The target is the ribonuclease P protein component from Nitrospiraceae: MSDVSSRCPPVFLKKTEDFERVKREGKRITTRFFNVVSCRSGLGNPRVGIVVGRRLGNAVVRNRGKRIFRELVRHTYQNLLQDHDIVVFPKRPALELRHQRLQEIWTTTLISQELMFSPNPSCPPCQGGEMSVKRCVK

The starting design is a 64-residue minibinder: NEDEYEYSEEEYRMLDRFMDRNYEELRAEVMRQARERGEVLDDQWFFLNFYILARDVFTRLLLQ

Structure prediction before any mutation:
């Protein structure tokens, strides 16, 4: 195998029962670019579902949307909270973004919702130390 | 068995076409079930309910 890098591949939701559970127990997050439903799973790894529908466009556009969001998840999976299931519903404006910009919006949204760790120390260091961790995580 | 059916990449494409071809029937059933529960569905909940129903029906057809 030519690629033995240490990154774990993303785990996607595959069973219909998992989507049923997320519907039953999930918390909703709405943005201009996508919607998210998430809930705790207790499984020790994050799992992601990507759901595309008729509002996104025709079959070609829907397939493109799934590919874009699978790649987005692949690039950011290592930063997702371990014990959550996340279902994302792409919206058409997201498909018009460059990937880097979409990744920035995705990351910012999920960090603000405590679904993703912040890998970037974008907050300045606080002088007391302990307060900076709290502010950066939020 | 404990294993739930997992779709191949081609089966995901087939599911997408299935949802498109059967949209009105699936939508009507989603709305009927929502009325029975006394629920009003916004777009996000509608899509999630729709996707779940579509997967249930599609999987049963695949496994016949």
């Amino acid at each position: 195998m030519s690629d033995v890098s240490s990154r774990c591949p993303p785990v996607f939701l595959k069973k219909t029962e998992d989507f049923e559970r997320v519907k039953r127990e999930g918390k909703r997050i709405t943005t201009r670019f996508f919607n998210v439903v998430s809930c705790r799973s207790g499984l020790g790894n994050p799992r992601v579902g990507i759901v595309v529908g008729r509002r996104l466009g025709n079959a070609v556009v829907r397939n493109r949307g799934k590919r874009i969001f699978r790649e987005l998840v692949r690039h950011t999976y290592q930063n997702l909270l371990q014990d959550h299931d996340i279902v994302v519903f792409p919206k058409r404006p997201a498909l018009e973004l460059r990937h880097q910009r979409l990744q920035e919006i995705w990351t910012t949204t999920l960090i603000s919702q405590e679904l993703m760790f912040s890998p970037n120390p974008s907050c300045p260091p606080c002088q007391g130390g302990e307060m900076s961790v709290k502010r950066c995580v939020k | 068995n404990e294993d739930e059916y997992e779709y191949s990449e081609e089966e995901y494409r087939m599911l997408d076409r299935f949802m498109d071809r059967n949209y009105e029937e699936l939508r009507a059933e989603v709305m009927r079930q929502a009325r029975e529960r006394g629920e009003v569905l916004d777009d996000q909940w509608f899509f999630l309910n729709f996707y779940i129903l579509a997967r249930d029906v599609f999987t049963r057809l695949l496994l016949q």

The site spans helices, strands and loops of the target. A hydrophobic patch of F19, V37, V51 and F89 is accompanied by many basic residues, including K14, K15, K23, R28, R54, R55 and R62, and by the acidic E17 and E20. The binder lays its second helix on the patch, its first helix against target R54 and R62, and its N-terminal loop along target K14 and K15.

All structures and effects on binding here are computed, resting on a prediction model's assessment of the interface rather than on measurement. Each round changes the baseline, the best binder so far, and only favored variants are carried forward.

## Round 1: positions 23 and 48

Y to D at position 23 alters a first-helix residue lying against target R54, and L to D at position 48 alters a second-helix residue touching target K23 and F89. Predicted binding is sharply reduced. The binder can no longer be placed reliably. A carboxylate beside F89 is probably costly, though the lost tyrosine may also matter.

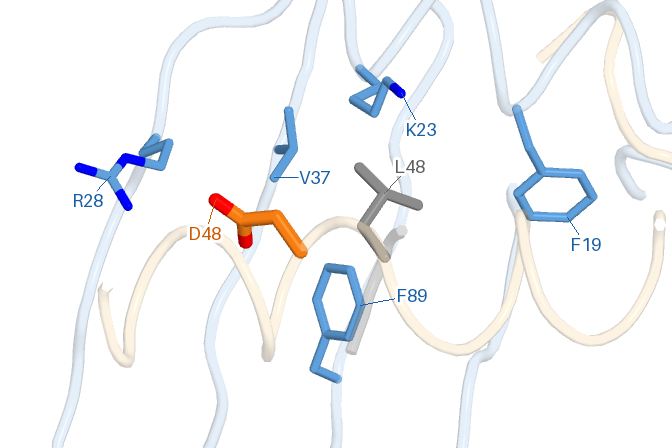
L to D at position 48, laid onto the baseline pose, with the old side chain gray, the new one orange and target residues, including K23 and F89, blue. The close-ups each come from a single predicted structure, whose polar contacts are dashed; a bond that most other predictions lack is treated as absent in the text.

## Round 2: positions 4 and 55

E to Y at position 4 replaces a loop contact with target K15. R to I at position 55 replaces a second-helix arginine that rests on target T16 and F19 and hydrogen-bonds to T16 and the K14 backbone. The variant is predicted to bind worse. The pose shifts, the tyrosine grazes target F12, and the isoleucine keeps the packing without the hydrogen bonds, a plausible part of the cost.

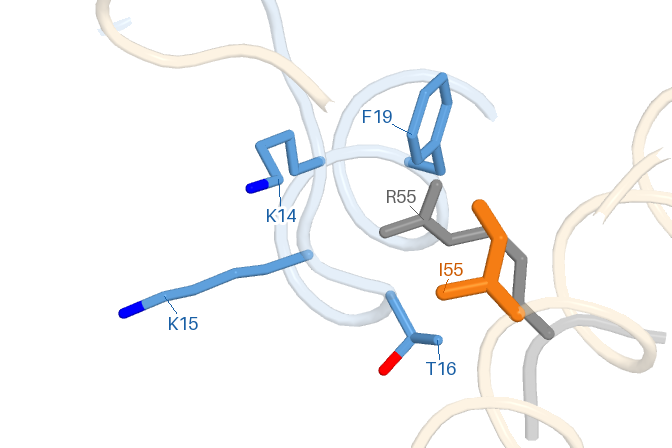
R to I at position 55, with target K14, T16 and F19.

## Round 3: position 7

Y to M at position 7 changes a loop residue with no consistent target contact. Predicted affinity is much lower. Methionine finds no partner either, while binder Q44 and R55 lose some packing. Local contacts do not explain this result.

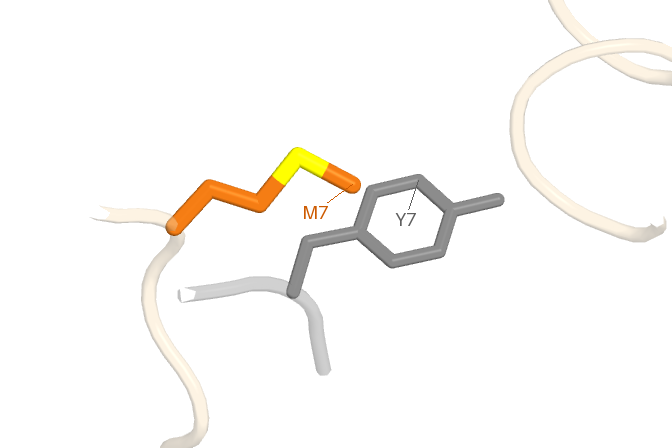
Y to M at position 7, with no target residue near enough to draw.

## Round 4: position 51

Y to F at position 51 removes the hydroxyl from a second-helix ring seated on target F19 and V51. The calculation strongly disfavors it. The ring keeps both partners, but binder Q44 and F47 lose contacts. The hydroxyl may help seat the helix, although it shows no hydrogen bond to the target.

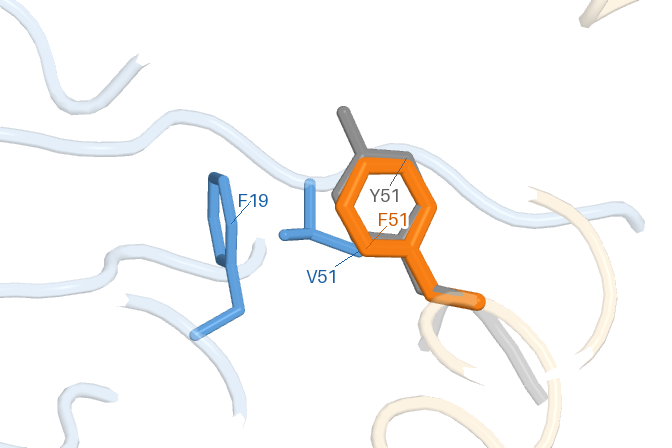
Y to F at position 51, with target F19 and V51.

## Round 5: positions 48 and 55

L to R at position 48 alters the contact with target K23 and F89, and R to K at position 55 alters that with target K14, T16 and F19. The pair is predicted to impair binding severely. No dependable pose emerges. Arginine may be repelled by K23, and lysine may not reproduce the guanidinium's hydrogen bonds.

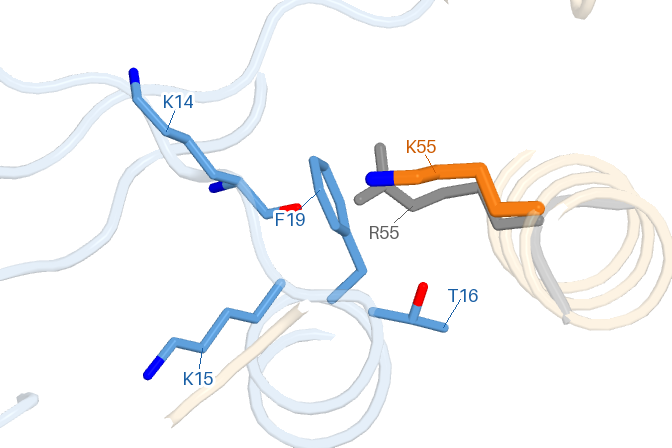
R to K at position 55, laid onto the baseline pose, with target K14, T16 and F19.

## Round 6: positions 44 and 51

Q to F at position 44 replaces a second-helix residue that touches target R28, N35, V37 and F89 and hydrogen-bonds to the V36 backbone. Y to W at position 51 enlarges the ring on target F19 and V51. Predicted binding is greatly reduced. Both rings keep the packing partners, but phenylalanine cannot make the hydrogen bond, and tryptophan may be too bulky.

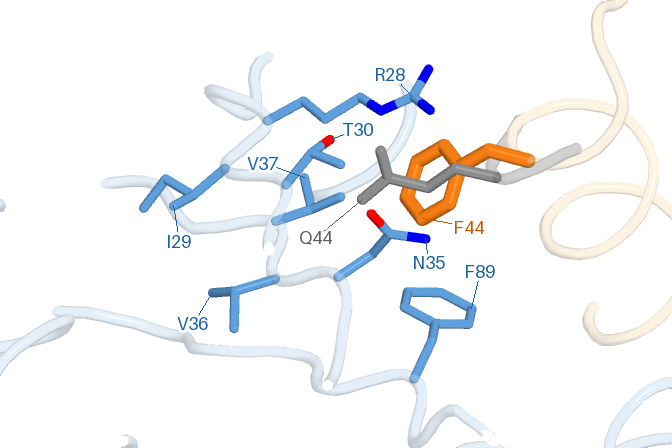
Q to F at position 44, with target R28, N35, V36, V37 and F89.

## Round 7: position 48

L to A at position 48 shortens the side chain against target K23 and F89. The variant is predicted to bind far worse. Its placement becomes uncertain even without an added charge, suggesting that leucine's nonpolar bulk itself matters.

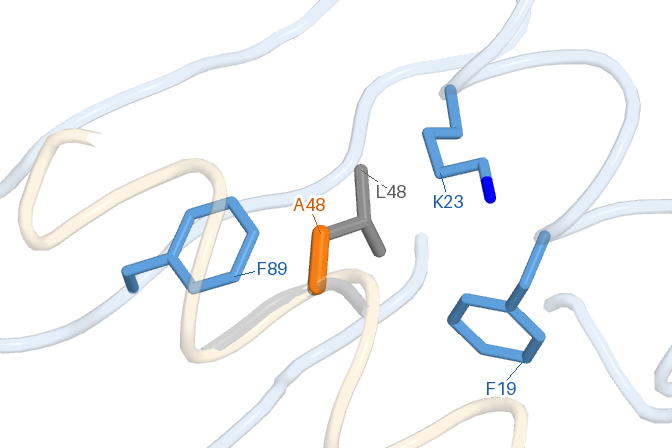
L to A at position 48, laid onto the baseline pose, with target F19, K23 and F89.

## Round 8: position 55

R to Y at position 55 puts a ring where arginine meets target K14, T16 and F19. Predicted affinity is far lower. The model settles on no clear arrangement, probably because a rigid phenol cannot match arginine's reach and hydrogen bonding.

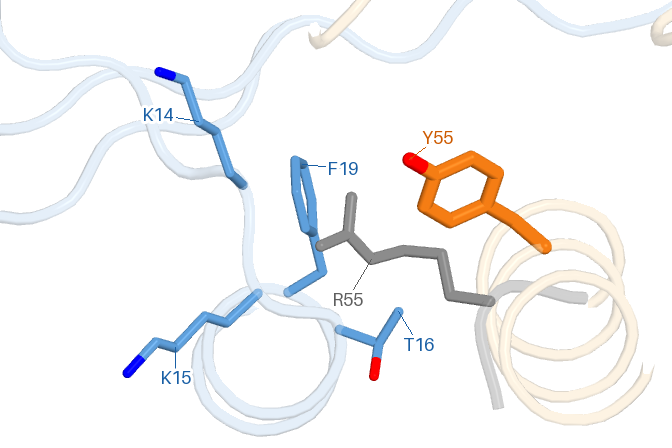
R to Y at position 55, with target K14, T16 and F19.

## Round 9: positions 5 and 16

Y to Q at position 5 changes a loop residue brushing target K14, and D to A at position 16 removes a first-helix salt bridge to target R62. The pair is heavily disfavored by the calculation. The binding geometry is unresolved. The lost bridge is a likely cause, but it is not tested alone here.

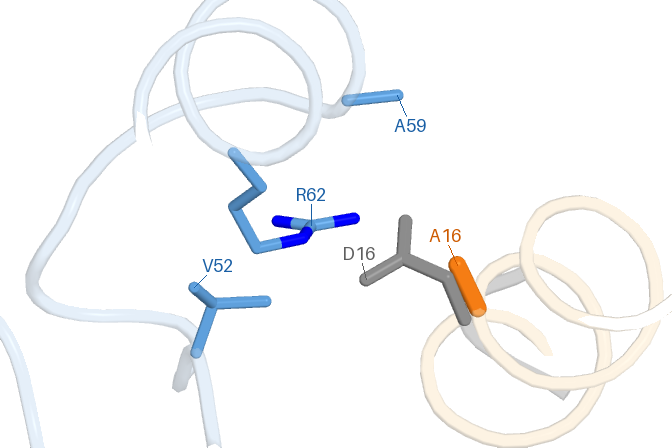
D to A at position 16, with target V52, A59 and R62.

## Round 10: position 4

E to R at position 4 reverses the charge of the loop residue against target K15. This is predicted to improve binding, and the variant becomes the baseline. The arginine lies against target E17 and forms a salt bridge with it. That pairing presumably outweighs the repulsion as binder D3 also approaches E17.

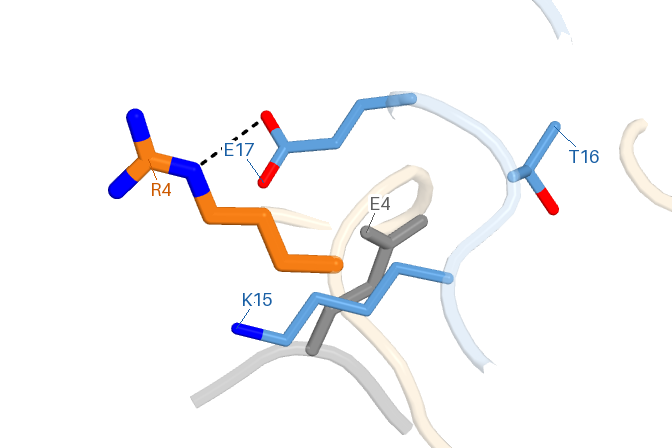
E to R at position 4, with target K15, T16 and E17.

## Round 11: positions 6 and 55

E to Q at position 6 neutralizes a loop residue on target K14 and K15, while R to Y at position 55 again replaces the arginine bonded to target K14 and T16. Predicted binding is sharply reduced. As in round 8, no reliable pose results, so the tyrosine could suffice to explain it.

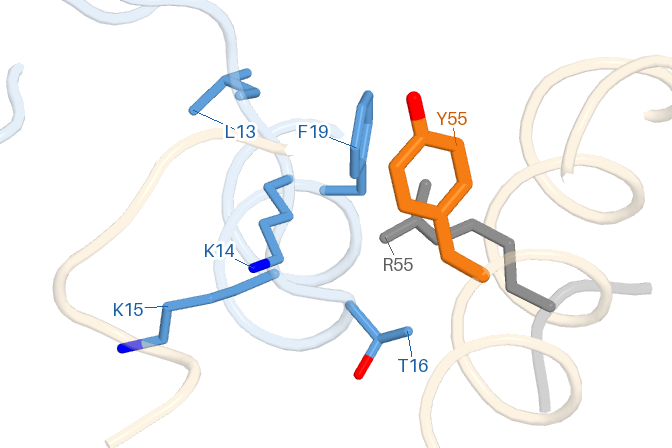
R to Y at position 55, with target L13, K14, T16 and F19.

## Round 12: positions 47 and 51

F to Y at position 47 adds a hydroxyl to a second-helix ring on target R55 and F89. Y to F at position 51 removes one beside target F19 and V51. The variant is predicted to bind much worse. Binder Y47 leaves F89, touches target G53 and hydrogen-bonds to the target R55 backbone. Binder F51 keeps its partners, but round 4 makes it a suspect.

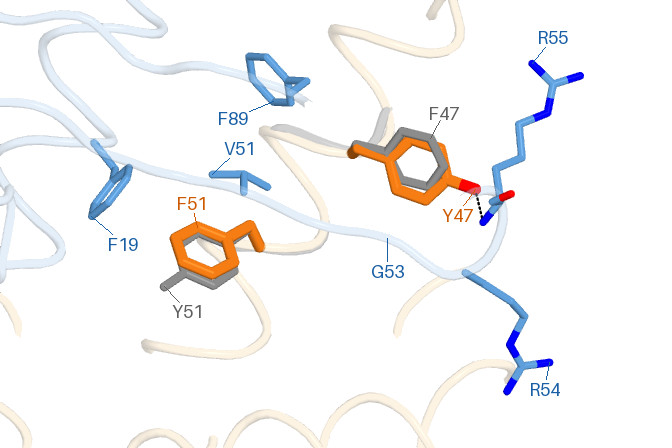
F to Y at position 47 and Y to F at position 51, with target F19, V51, G53, R55 and F89.

## Round 13: positions 5 and 20

Y to T at position 5 alters a residue skimming target K14 and K15. D to E at position 20 lengthens a first-helix acid paired with target R54 and R62. Predicted affinity is much lower. The light contacts and salt bridges survive, but position 20 loses its backbone hydrogen bond to R54, and binder D3 loses those to target T16 and E17. Either change might disturb the backbone fit.

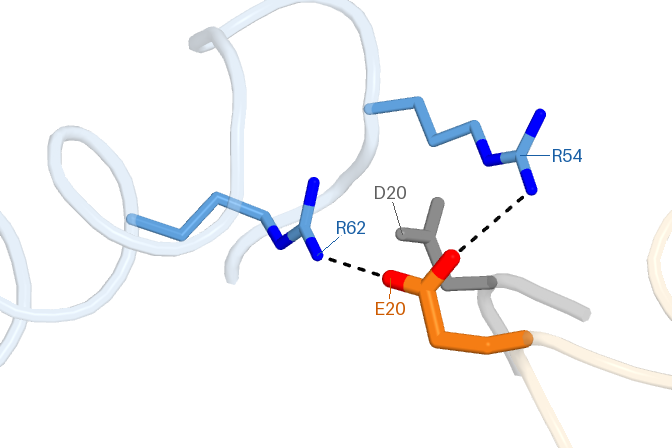
D to E at position 20, with target R54 and R62.

## Round 14: positions 3 and 52

D to N at position 3 neutralizes a loop residue near target E17 and E20. I to L at position 52 reshapes a second-helix contact with target F19, E20 and K23. The calculation strongly disfavors the pair. Asparagine hydrogen-bonds to E20 and leucine keeps the same neighbors, so the contacts leave this unexplained.

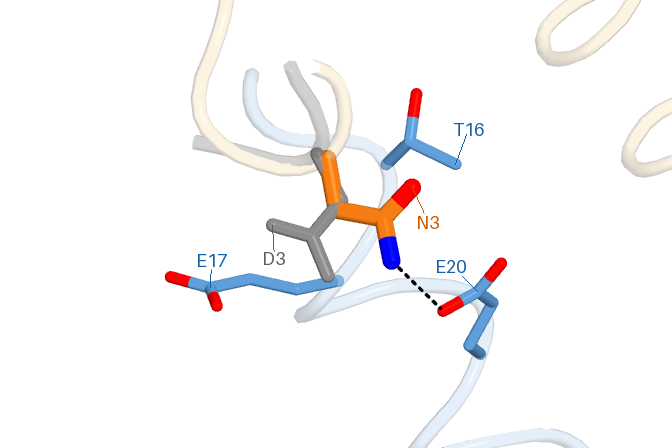
D to N at position 3, with target T16, E17 and E20.

## Round 15: position 4

R to F at position 4 replaces the arginine paired with target E17. This is predicted to impair binding greatly. The ring rests on target K15 and E17 but cannot form a salt bridge, suggesting that charge matters more than bulk here.

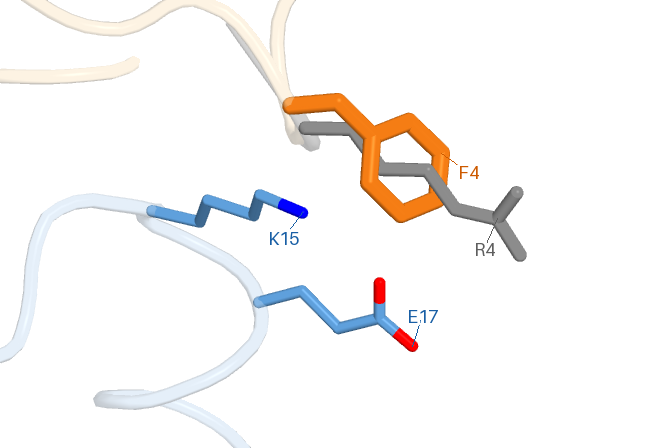
R to F at position 4, with target K15 and E17.

## Round 16: positions 12 and 47

Y to E at position 12 changes a first-helix residue grazing target L13 and K14, and F to E at position 47 replaces the ring on target R55 and F89. Predicted binding is improved, and both changes join the baseline. Binder E12 remains peripheral and E47 keeps the F89 contact. Elsewhere, binder Y7, D16 and Q44 gain polar bonds to target K14, K66 and R28, respectively. Extra negative charge plausibly suits this basic surface, though neither change is isolated.

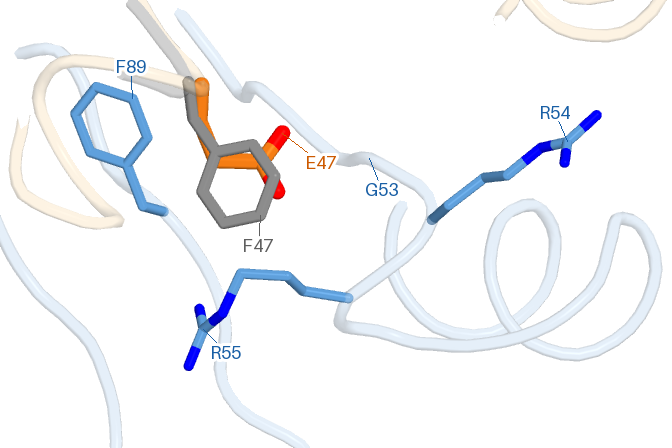
F to E at position 47, with target G53, R54, R55 and F89.

## Round 17: position 16

D to S at position 16 removes the acid now bridging target R62 and K66. The variant is predicted to bind far worse. Serine only brushes target A59, R62 and N63, the pose shifts, and binder D3 loses its backbone hydrogen bonds. The aspartate seems to anchor the first helix, consistent with round 9.

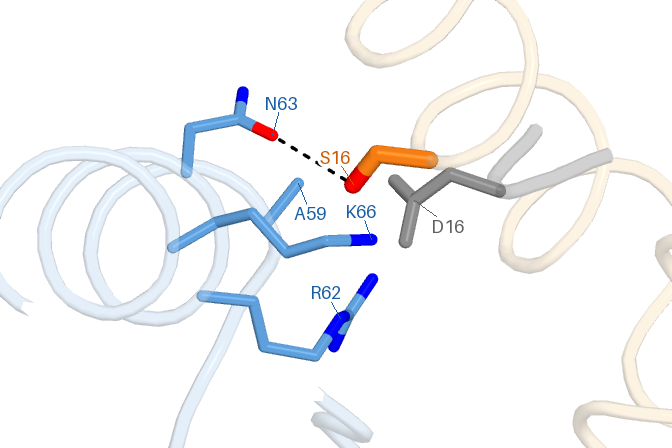
D to S at position 16, with target A59, R62, N63 and K66.

## Round 18: positions 4 and 45

R to Y at position 4 alters the contact with target E17, and W to D at position 45 removes a second-helix ring from target R28 and V37. Predicted affinity is far lower. Tyrosine lies on target K15 and E17, like phenylalanine earlier, while aspartate trades the ring's packing for a salt bridge to R28. Both may contribute.

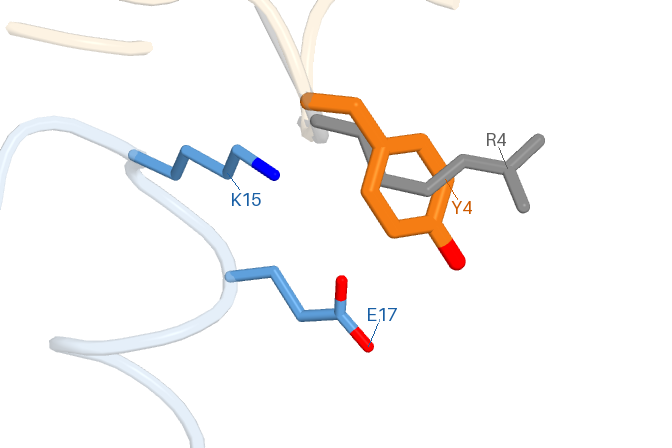
R to Y at position 4, with target K15 and E17.

## Round 19: positions 7 and 56

Y to M at position 7 changes a residue whose backbone now bonds to that of target K14. D to R at position 56 reverses a second-helix charge in slight contact with target T16. The calculation favors the pair, and both are kept. Methionine preserves the backbone bond, and arginine forms a salt bridge with target E20. That bridge is a plausible reason, since methionine alone was disfavored in round 3, but the different baseline prevents assigning credit.

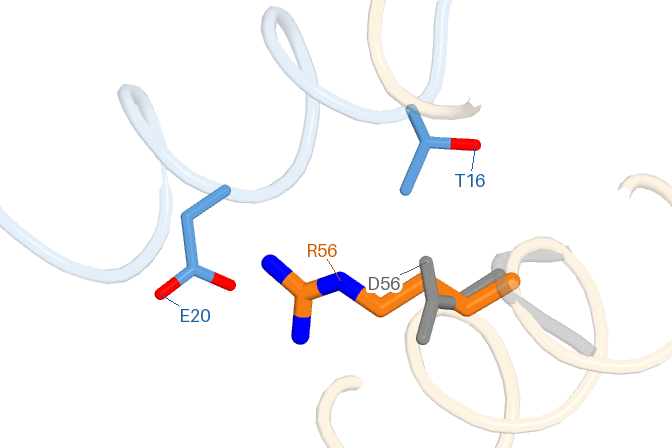
D to R at position 56, with target T16 and E20.

## The resulting design

The best design overall comes from round 19: NEDRYEMSEEEERMLDRFMDRNYEELRAEVMRQARERGEVLDDQWFELNFYILARRVFTRLLLQ

It differs from the start in carrying R4, M7, E12, E47 and R56, and is predicted to bind far better. Its interface is modelled with confidence and includes a salt bridge from binder E12 to target R70.

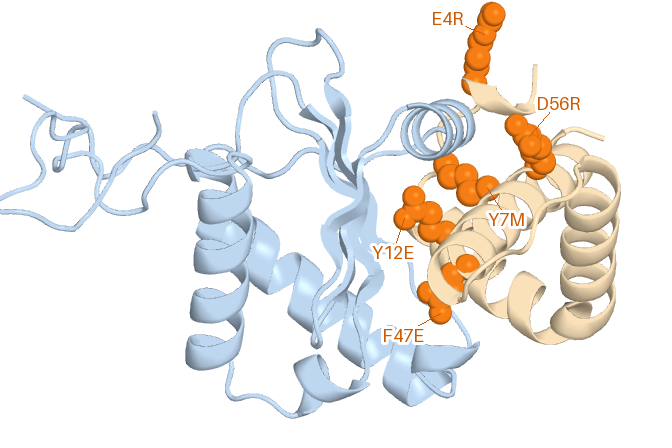
The final complex, with the target pale blue, the binder pale orange and side chains that differ from the start as orange spheres.

## What this target wants

The predictions favor a closely fitted core on the binder's second helix: leucine at 48 against target K23 and F89, tyrosine at 51 and isoleucine at 52 over target F19, and tryptophan at 45 on target R28 and V37. Beside these they favor hydrogen-bonding side chains, glutamine at 44 and especially arginine at 55. The evidence for positions 44, 45 and 52 comes only from paired changes.

Around the core, they favor complementary charge. Binder acids at 12, 16 and 20 meet target R70, R62 and R54, while binder arginines at 4 and 56 meet target E17 and E20. The N-terminal loop adds backbone hydrogen bonds through positions 3 and 7.

The calculation argues against shrinking or charging binder L48, replacing binder R55, neutralizing binder D16 or putting an aromatic ring at position 4. Even conservative changes deserve caution, since removing only the hydroxyl of binder Y51 greatly lowers predicted affinity.